Designing a minibinder for a Pseudomonas Imm45 family immunity protein

The target was an Imm45 family immunity protein from Pseudomonas.

Target sequence: MDVRRKLVDIKSEVVERGNVLTVSGSKSYEGKVDFMVFETGMSDRPYGLIVSSGYKAGLILAYLPPSSARTRGGIDRKWLIEEWSKWVCPESDVRDVWWRPYYEAD

Starting binder sequence: MSKELKEFKAYVEKQFRDARIGIKENGVPKDEQHTALNKKAFELLMNPDSKVLKFLLSEPELSQEAQEIVHKTFDEELAILLS

A model of the two together, with the target as the first chain:
Amino acid sequence: MDVRRKLVDIKSEVVERGNVLTVSGSKSYEGKVDFMVFETGMSDRPYGLIVSSGYKAGLILAYLPPSSARTRGGIDRKWLIEEWSKWVCPESDVRDVWWRPYYEAD
Amino acid sequence: MSKELKEFKAYVEKQFRDARIGIKENGVPKDEQHTALNKKAFELLMNPDSKVLKFLLSEPELSQEAQEIVHKTFDEELAILLS
């Protein structure tokens, strides 16, 4: 069951903890990589992205600034799209990023 | 702080400092400088040949502190770059 939608096309204004972003690397021959949103518990970096697929899984890719966070929680989707190249992955096009709400257990 | 972690910190500081200096010397436009430094951070964390990535994978007990060093050093060098 494929519930993925492009990040730029989802209706939600928020990207929540546990959401998964699937990104093609700068070299498509290396395949795709998943980043999962997590909460840090820190006010100066309230959210981060952790690699959640492949042999690099478990590495923290980025800690995001307070401006990424909505007052009611989660990452502001518009901020994430606008700041993608500066804060997340400058070698990828945010318009090609896939979003899904969570991994499903097998 | 362990000796391994102190050496790692010094290496990371050099990597970002050299990147900041190169960004200035190459005349990278001001509105692209944040992205250029972020590209260096991405390279250090994701490139299989990176000594930073190799350290993170080989030293699991230190990995969280090492990743914090990378991110704090990035923030400090970004502040200098954009000041």

All structures here were computed, and each edit's effect was inferred from those predictions rather than measured.

The first variant changed binder methionine 46 to glutamate, leucine 53 to tyrosine and aspartate 75 to phenylalanine. It scored below the starting design, which remained the running best, and could not be placed reliably. Met46 had rested against target Val51 and Leu61, Leu53 against target Lys56, and Asp75 had formed a salt bridge with target Arg45. Burying a charge or breaking that bridge could each have hurt.

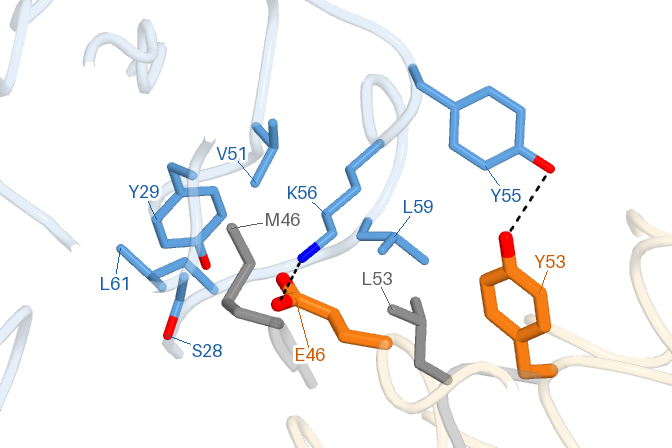
Methionine 46 to glutamate and leucine 53 to tyrosine near target Val51, Lys56 and Leu61, with old side chains gray, new ones orange and target residues blue. These views use one predicted model apiece and draw its polar contacts as dashes; some don't hold up in repeat predictions, and the text doesn't count them.

Changing methionine 46 to phenylalanine and phenylalanine 74 to tryptophan scored above the start and gave a new running best. Phe46 kept methionine's contacts and added target Tyr29 and Phe35, plausibly suiting this hydrophobic patch. Trp74 only grazed target Leu61, while binder His71 gained a hydrogen bond to the target's Ile60 backbone. Neither edit was tested alone.

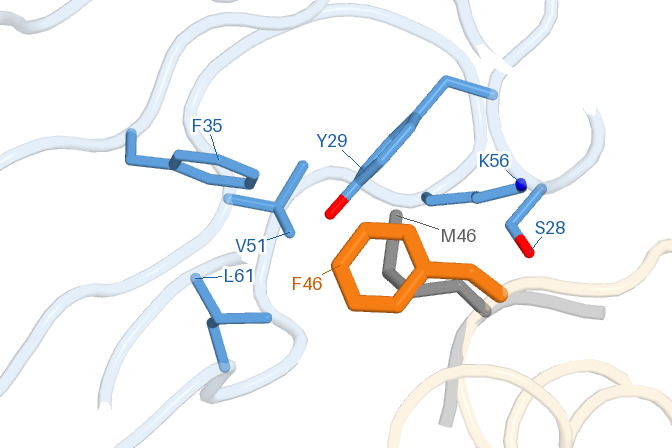
Methionine 46 to phenylalanine among target Tyr29, Phe35, Val51 and Leu61.

Aspartate 31 to glutamate scored about level with the running best and was not kept. This binder loop position had no lasting target contact, and the longer side chain merely brushed target Lys86.

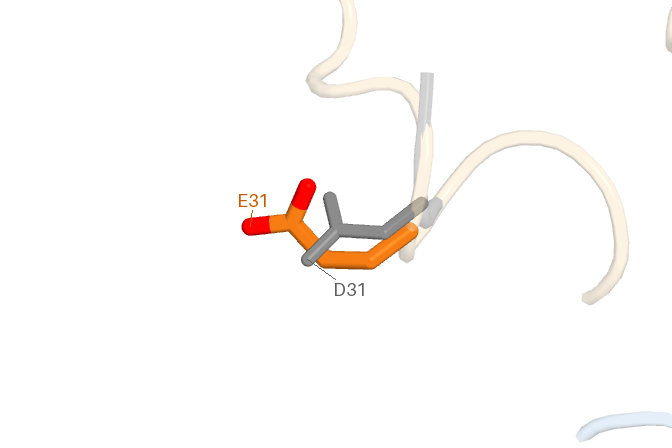
Aspartate 31 to glutamate, with no target residue close enough to draw.

With histidine 71 changed to tyrosine, the design scored below the running best. Its placement became uncertain. Histidine had lain against target Ile60 and Tyr63 while bonding to the Ile60 backbone, a geometry the longer tyrosine probably could not reproduce.

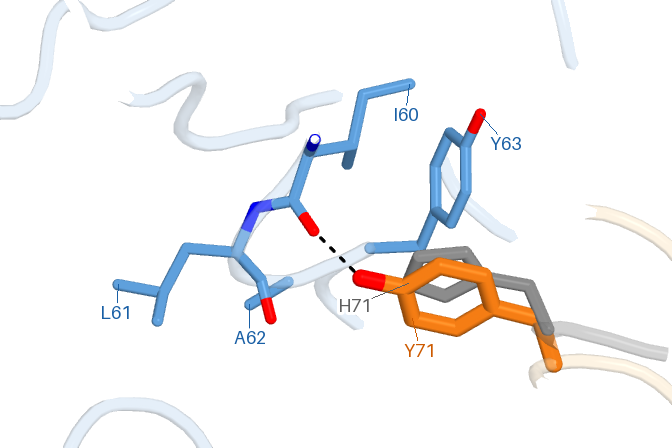
Histidine 71 to tyrosine beside target Ile60 and Tyr63.

Glutamine 67 to asparagine scored far below the running best, with no dependable binding position. Glutamine had touched target Leu59 and hydrogen-bonded to the target's Ile60 backbone. Asparagine offers the same amide one carbon shorter, so it may have lacked the reach.

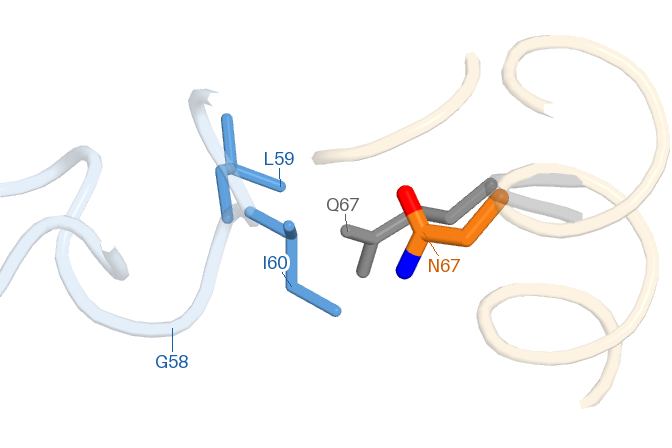
Glutamine 67 to asparagine, overlaid on the earlier pose near target Leu59 and Ile60.

The next variant combined isoleucine 21 to lysine, phenylalanine 42 to tryptophan and glutamate 59 to histidine. It scored far above the running best and replaced it. Trp42 retained target Leu61 and Cys89 and reached Pro90, while binder Asn38 gained contacts with target Ser85, Lys86 and Pro90. The larger ring is a plausible cause, although binder positions 21 and 59, away from the target, could have contributed indirectly.

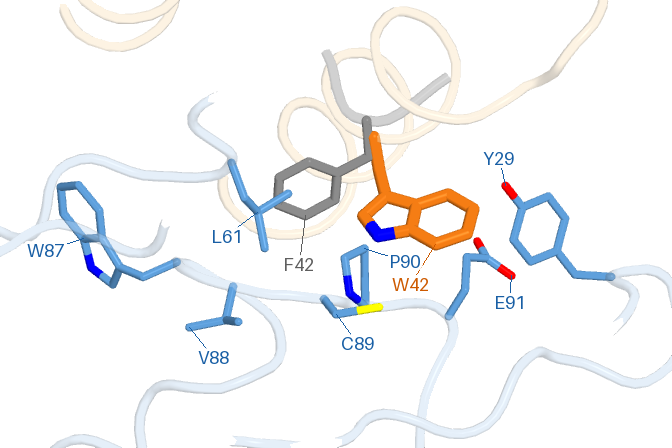
Phenylalanine 42 to tryptophan against target Leu61, Cys89 and Pro90.

Histidine 71 to glutamate, together with aspartate 75 to glutamate, scored far below the running best. No trustworthy pose emerged. Unlike histidine, glutamate cannot normally donate a hydrogen bond to a backbone carbonyl, and lengthening binder residue 75 may have disturbed its pairing with target Arg45.

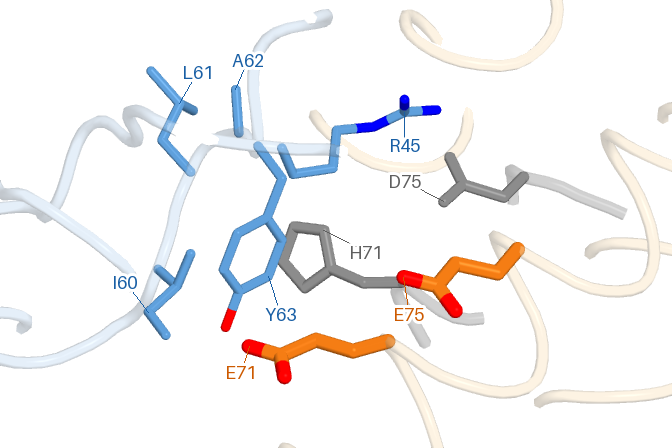
Histidine 71 and aspartate 75, each to glutamate, near target Arg45, Ile60 and Tyr63.

Glycine 27 to asparagine, histidine 34 to methionine and valine 70 to phenylalanine together scored far below the running best. Met34 still touched target Lys86 and Trp87 but lacked histidine's bond to the Lys86 backbone, and binder Thr35 and Asn38 lost hold of target Ser85. The other edited positions stayed off the target, though they might have strained the fold.

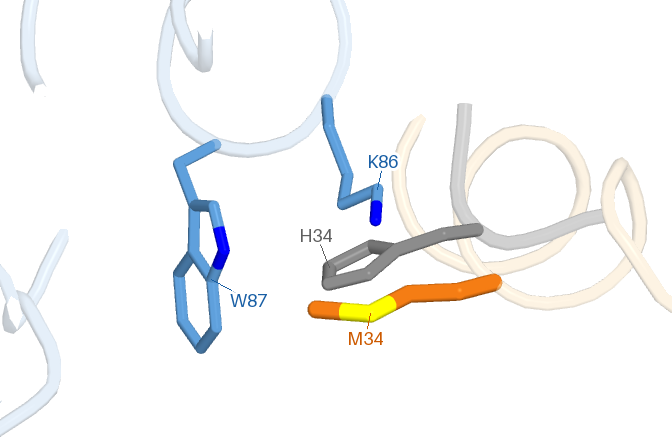
Histidine 34 to methionine beside target Lys86 and Trp87.

Another variant changed phenylalanine 46 to methionine, leucine 57 to phenylalanine and tryptophan 74 to arginine. It scored far below the running best and had no convincing placement. It gave up the binder ring lying against target Phe35, Val51 and Leu61, enlarged the residue touching target Tyr55 and put a charge near target Leu61. Any of these might have been responsible.

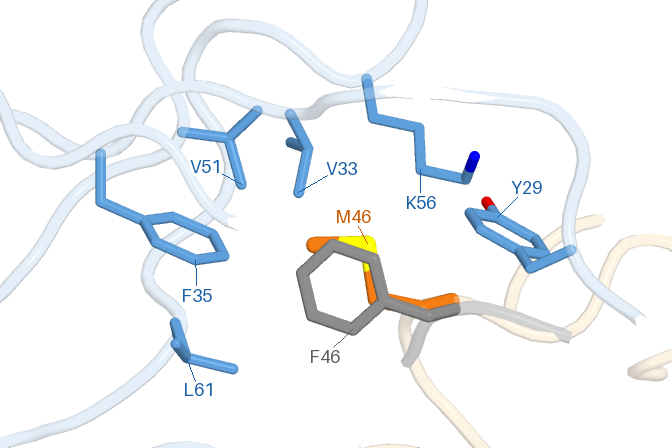
Phenylalanine 46 to methionine, overlaid on the earlier pose near target Phe35, Val51 and Leu61.

Pairing proline 48 to phenylalanine with glutamine 67 to tryptophan also scored far below the running best, leaving the pose unresolved. Proline had leaned on target Tyr29 and may have stiffened its own loop, while tryptophan probably could not preserve glutamine's bond to target Ile60.

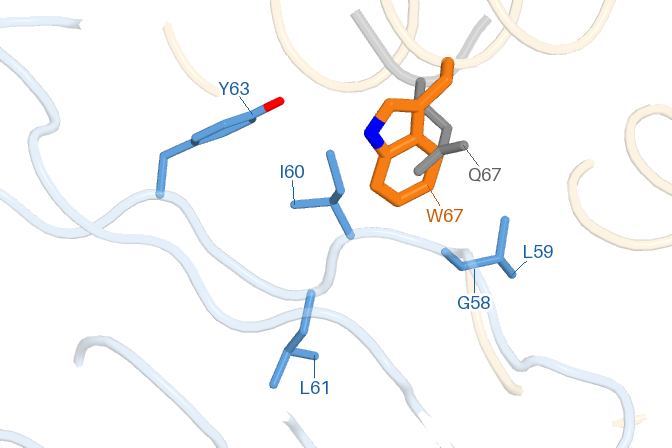
Glutamine 67 to tryptophan near target Leu59, Ile60 and Tyr63.

Arginine 17 to glutamate left the design scoring below the running best. Neither side chain engaged the target, yet binder Asn38 lost contacts with target Ser85, Lys86 and Pro90. The charge reversal may have acted through the fold.

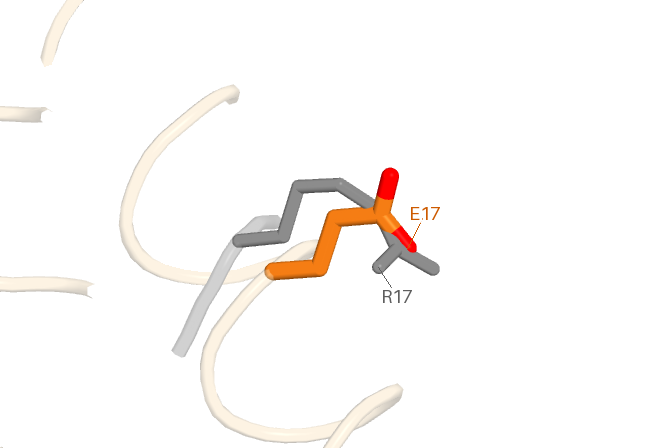
Arginine 17 to glutamate, with no target residue near enough to show.

Alanine 19 to leucine, in the same binder helix, scored far below the running best. It too lay outside the interface. Binder Phe46 and Leu78 gained contacts, but Thr35 and Asn38 lost theirs with target Ser85. Extra bulk perhaps shifted the helices, though the contacts do not explain so large a drop.

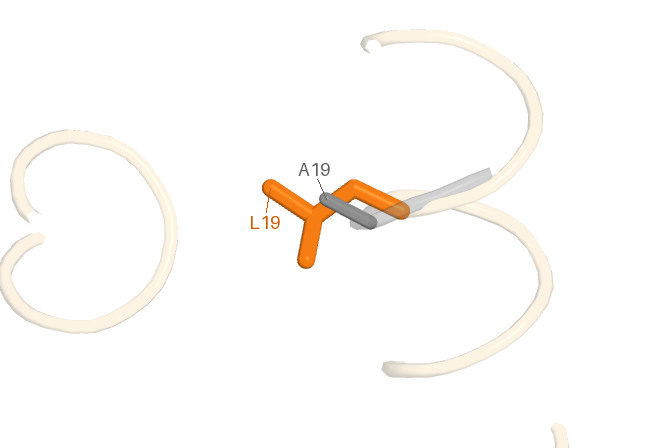
Alanine 19 to leucine, with no target residue within drawing distance.

Alanine 41 to arginine scored far above the running best and was carried forward. Alanine had made no stable target contact, whereas arginine hydrogen-bonded to the backbones of target Leu61, Trp87 and Val88. Its long side chain ends in several donors, which likely suited these backbone carbonyls. Binder Trp42 also gained a bond to the target's Lys27 backbone.

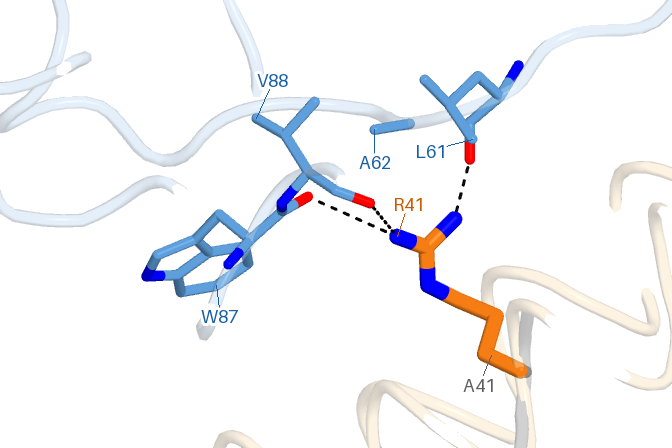
Alanine 41 to arginine among target Leu61, Trp87 and Val88.

When leucine 78 was changed to phenylalanine, the variant scored below the new running best. Leucine had nestled against target Trp87 and the ring lost that contact, suggesting that shape mattered more than size here.

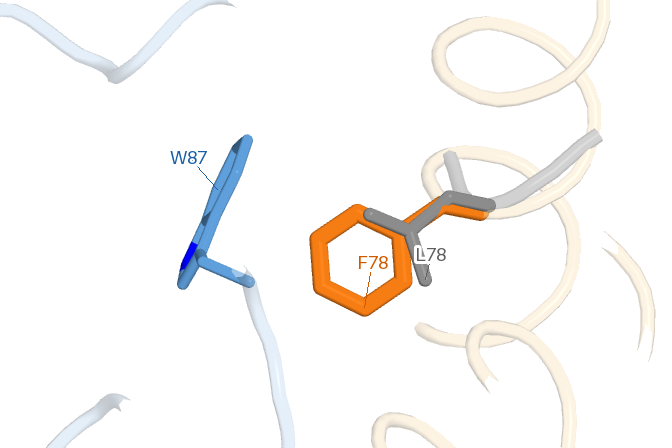
Leucine 78 to phenylalanine near target Trp87.

Leucine 53 to aspartate with histidine 71 to tryptophan scored below the running best. Asp53 formed a salt bridge with target Lys56 and a hydrogen bond with target Tyr55. However, Trp71 lay against target Arg45 and Tyr63 without bonding to Ile60, and binder Trp42, Phe46 and Asn47 each lost contact with part of the target. These losses apparently outweighed the gains.

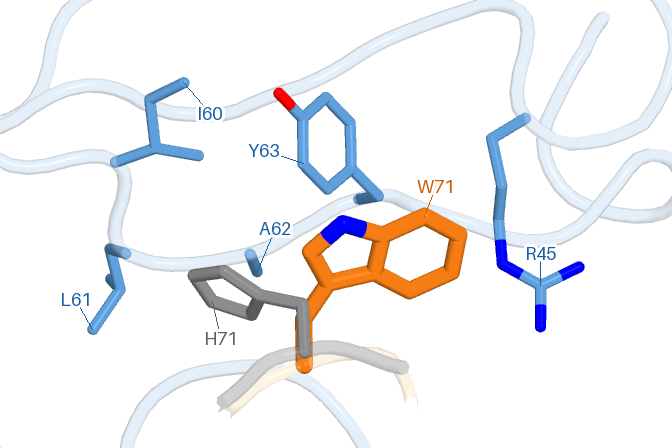
Histidine 71 to tryptophan near target Arg45, Ile60 and Tyr63.

A variant carrying asparagine 47 to glutamate, histidine 71 to phenylalanine and aspartate 75 to glutamate likewise scored below the running best. Glu47 left target Tyr29, Phe71 could not bond to target Ile60, and Glu75 only skimmed target Arg45. Binder Glu68 took over that salt bridge, seemingly without making up the difference.

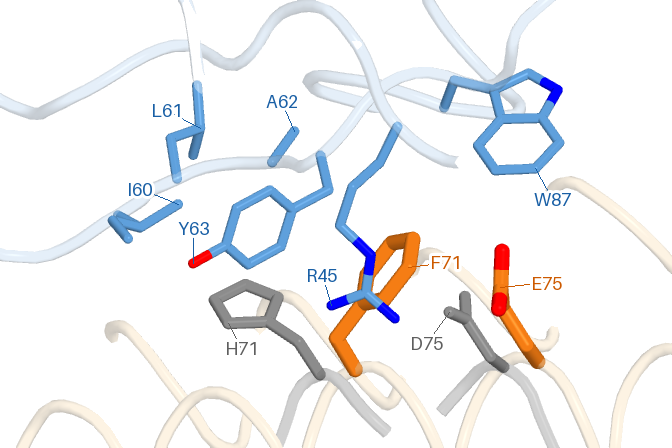
Histidine 71 to phenylalanine and aspartate 75 to glutamate near target Arg45, Ile60 and Tyr63.

Glutamine 67 to phenylalanine, histidine 71 to valine and tryptophan 74 to methionine together scored below the running best. Phe67 spread along the target from Ile60 to Tyr63, but neither it nor Val71 could hydrogen-bond to Ile60, and Met74 lost tryptophan's contact with target Trp87. Hydrophobic contact seemed a poor substitute for those bonds.

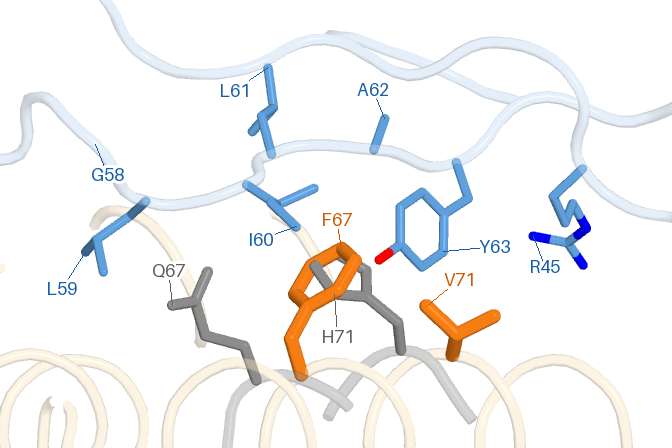
Glutamine 67 to phenylalanine and histidine 71 to valine along target Ile60, Leu61, Ala62 and Tyr63.

The overall best was therefore the variant that introduced Arg41, also carrying Lys21, Trp42, Phe46, His59 and Trp74. It scored far above the start, with a confidently predicted interface.

Final binder sequence: MSKELKEFKAYVEKQFRDARKGIKENGVPKDEQHTALNKKRWELLFNPDSKVLKFLLSHPELSQEAQEIVHKTWDEELAILLS

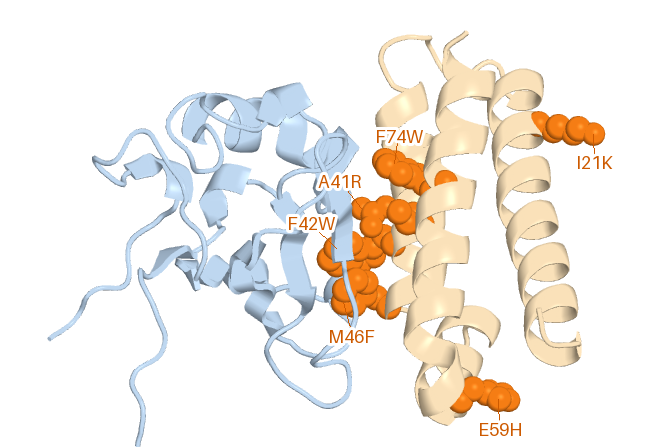
The final complex, with the target pale blue, the binder pale orange and side chains that differ from the start as orange spheres.

For this target, the predictions favored aromatic rings at binder positions 42 and 46, covering the hydrophobic surface around target Phe35, Val51, Leu61 and Pro90, although both arrived alongside other edits. They also favored side chains able to hydrogen-bond to the target's backbone. Arginine at 41 was the clearest case, joined by Gln67 and His71 at target Ile60, and His34 and Asn38 around target Ser85 and Lys86. At the edges, the best design used Trp74 and Leu78 against target Trp87, and Asp75 opposite target Arg45.

The predictions disfavored every replacement tried at binder positions 67, 71 and 75, though many came in combination, and a ring at 78. They also argued against reversing the charge at 17 or enlarging 19 to leucine, even though neither position touched the target.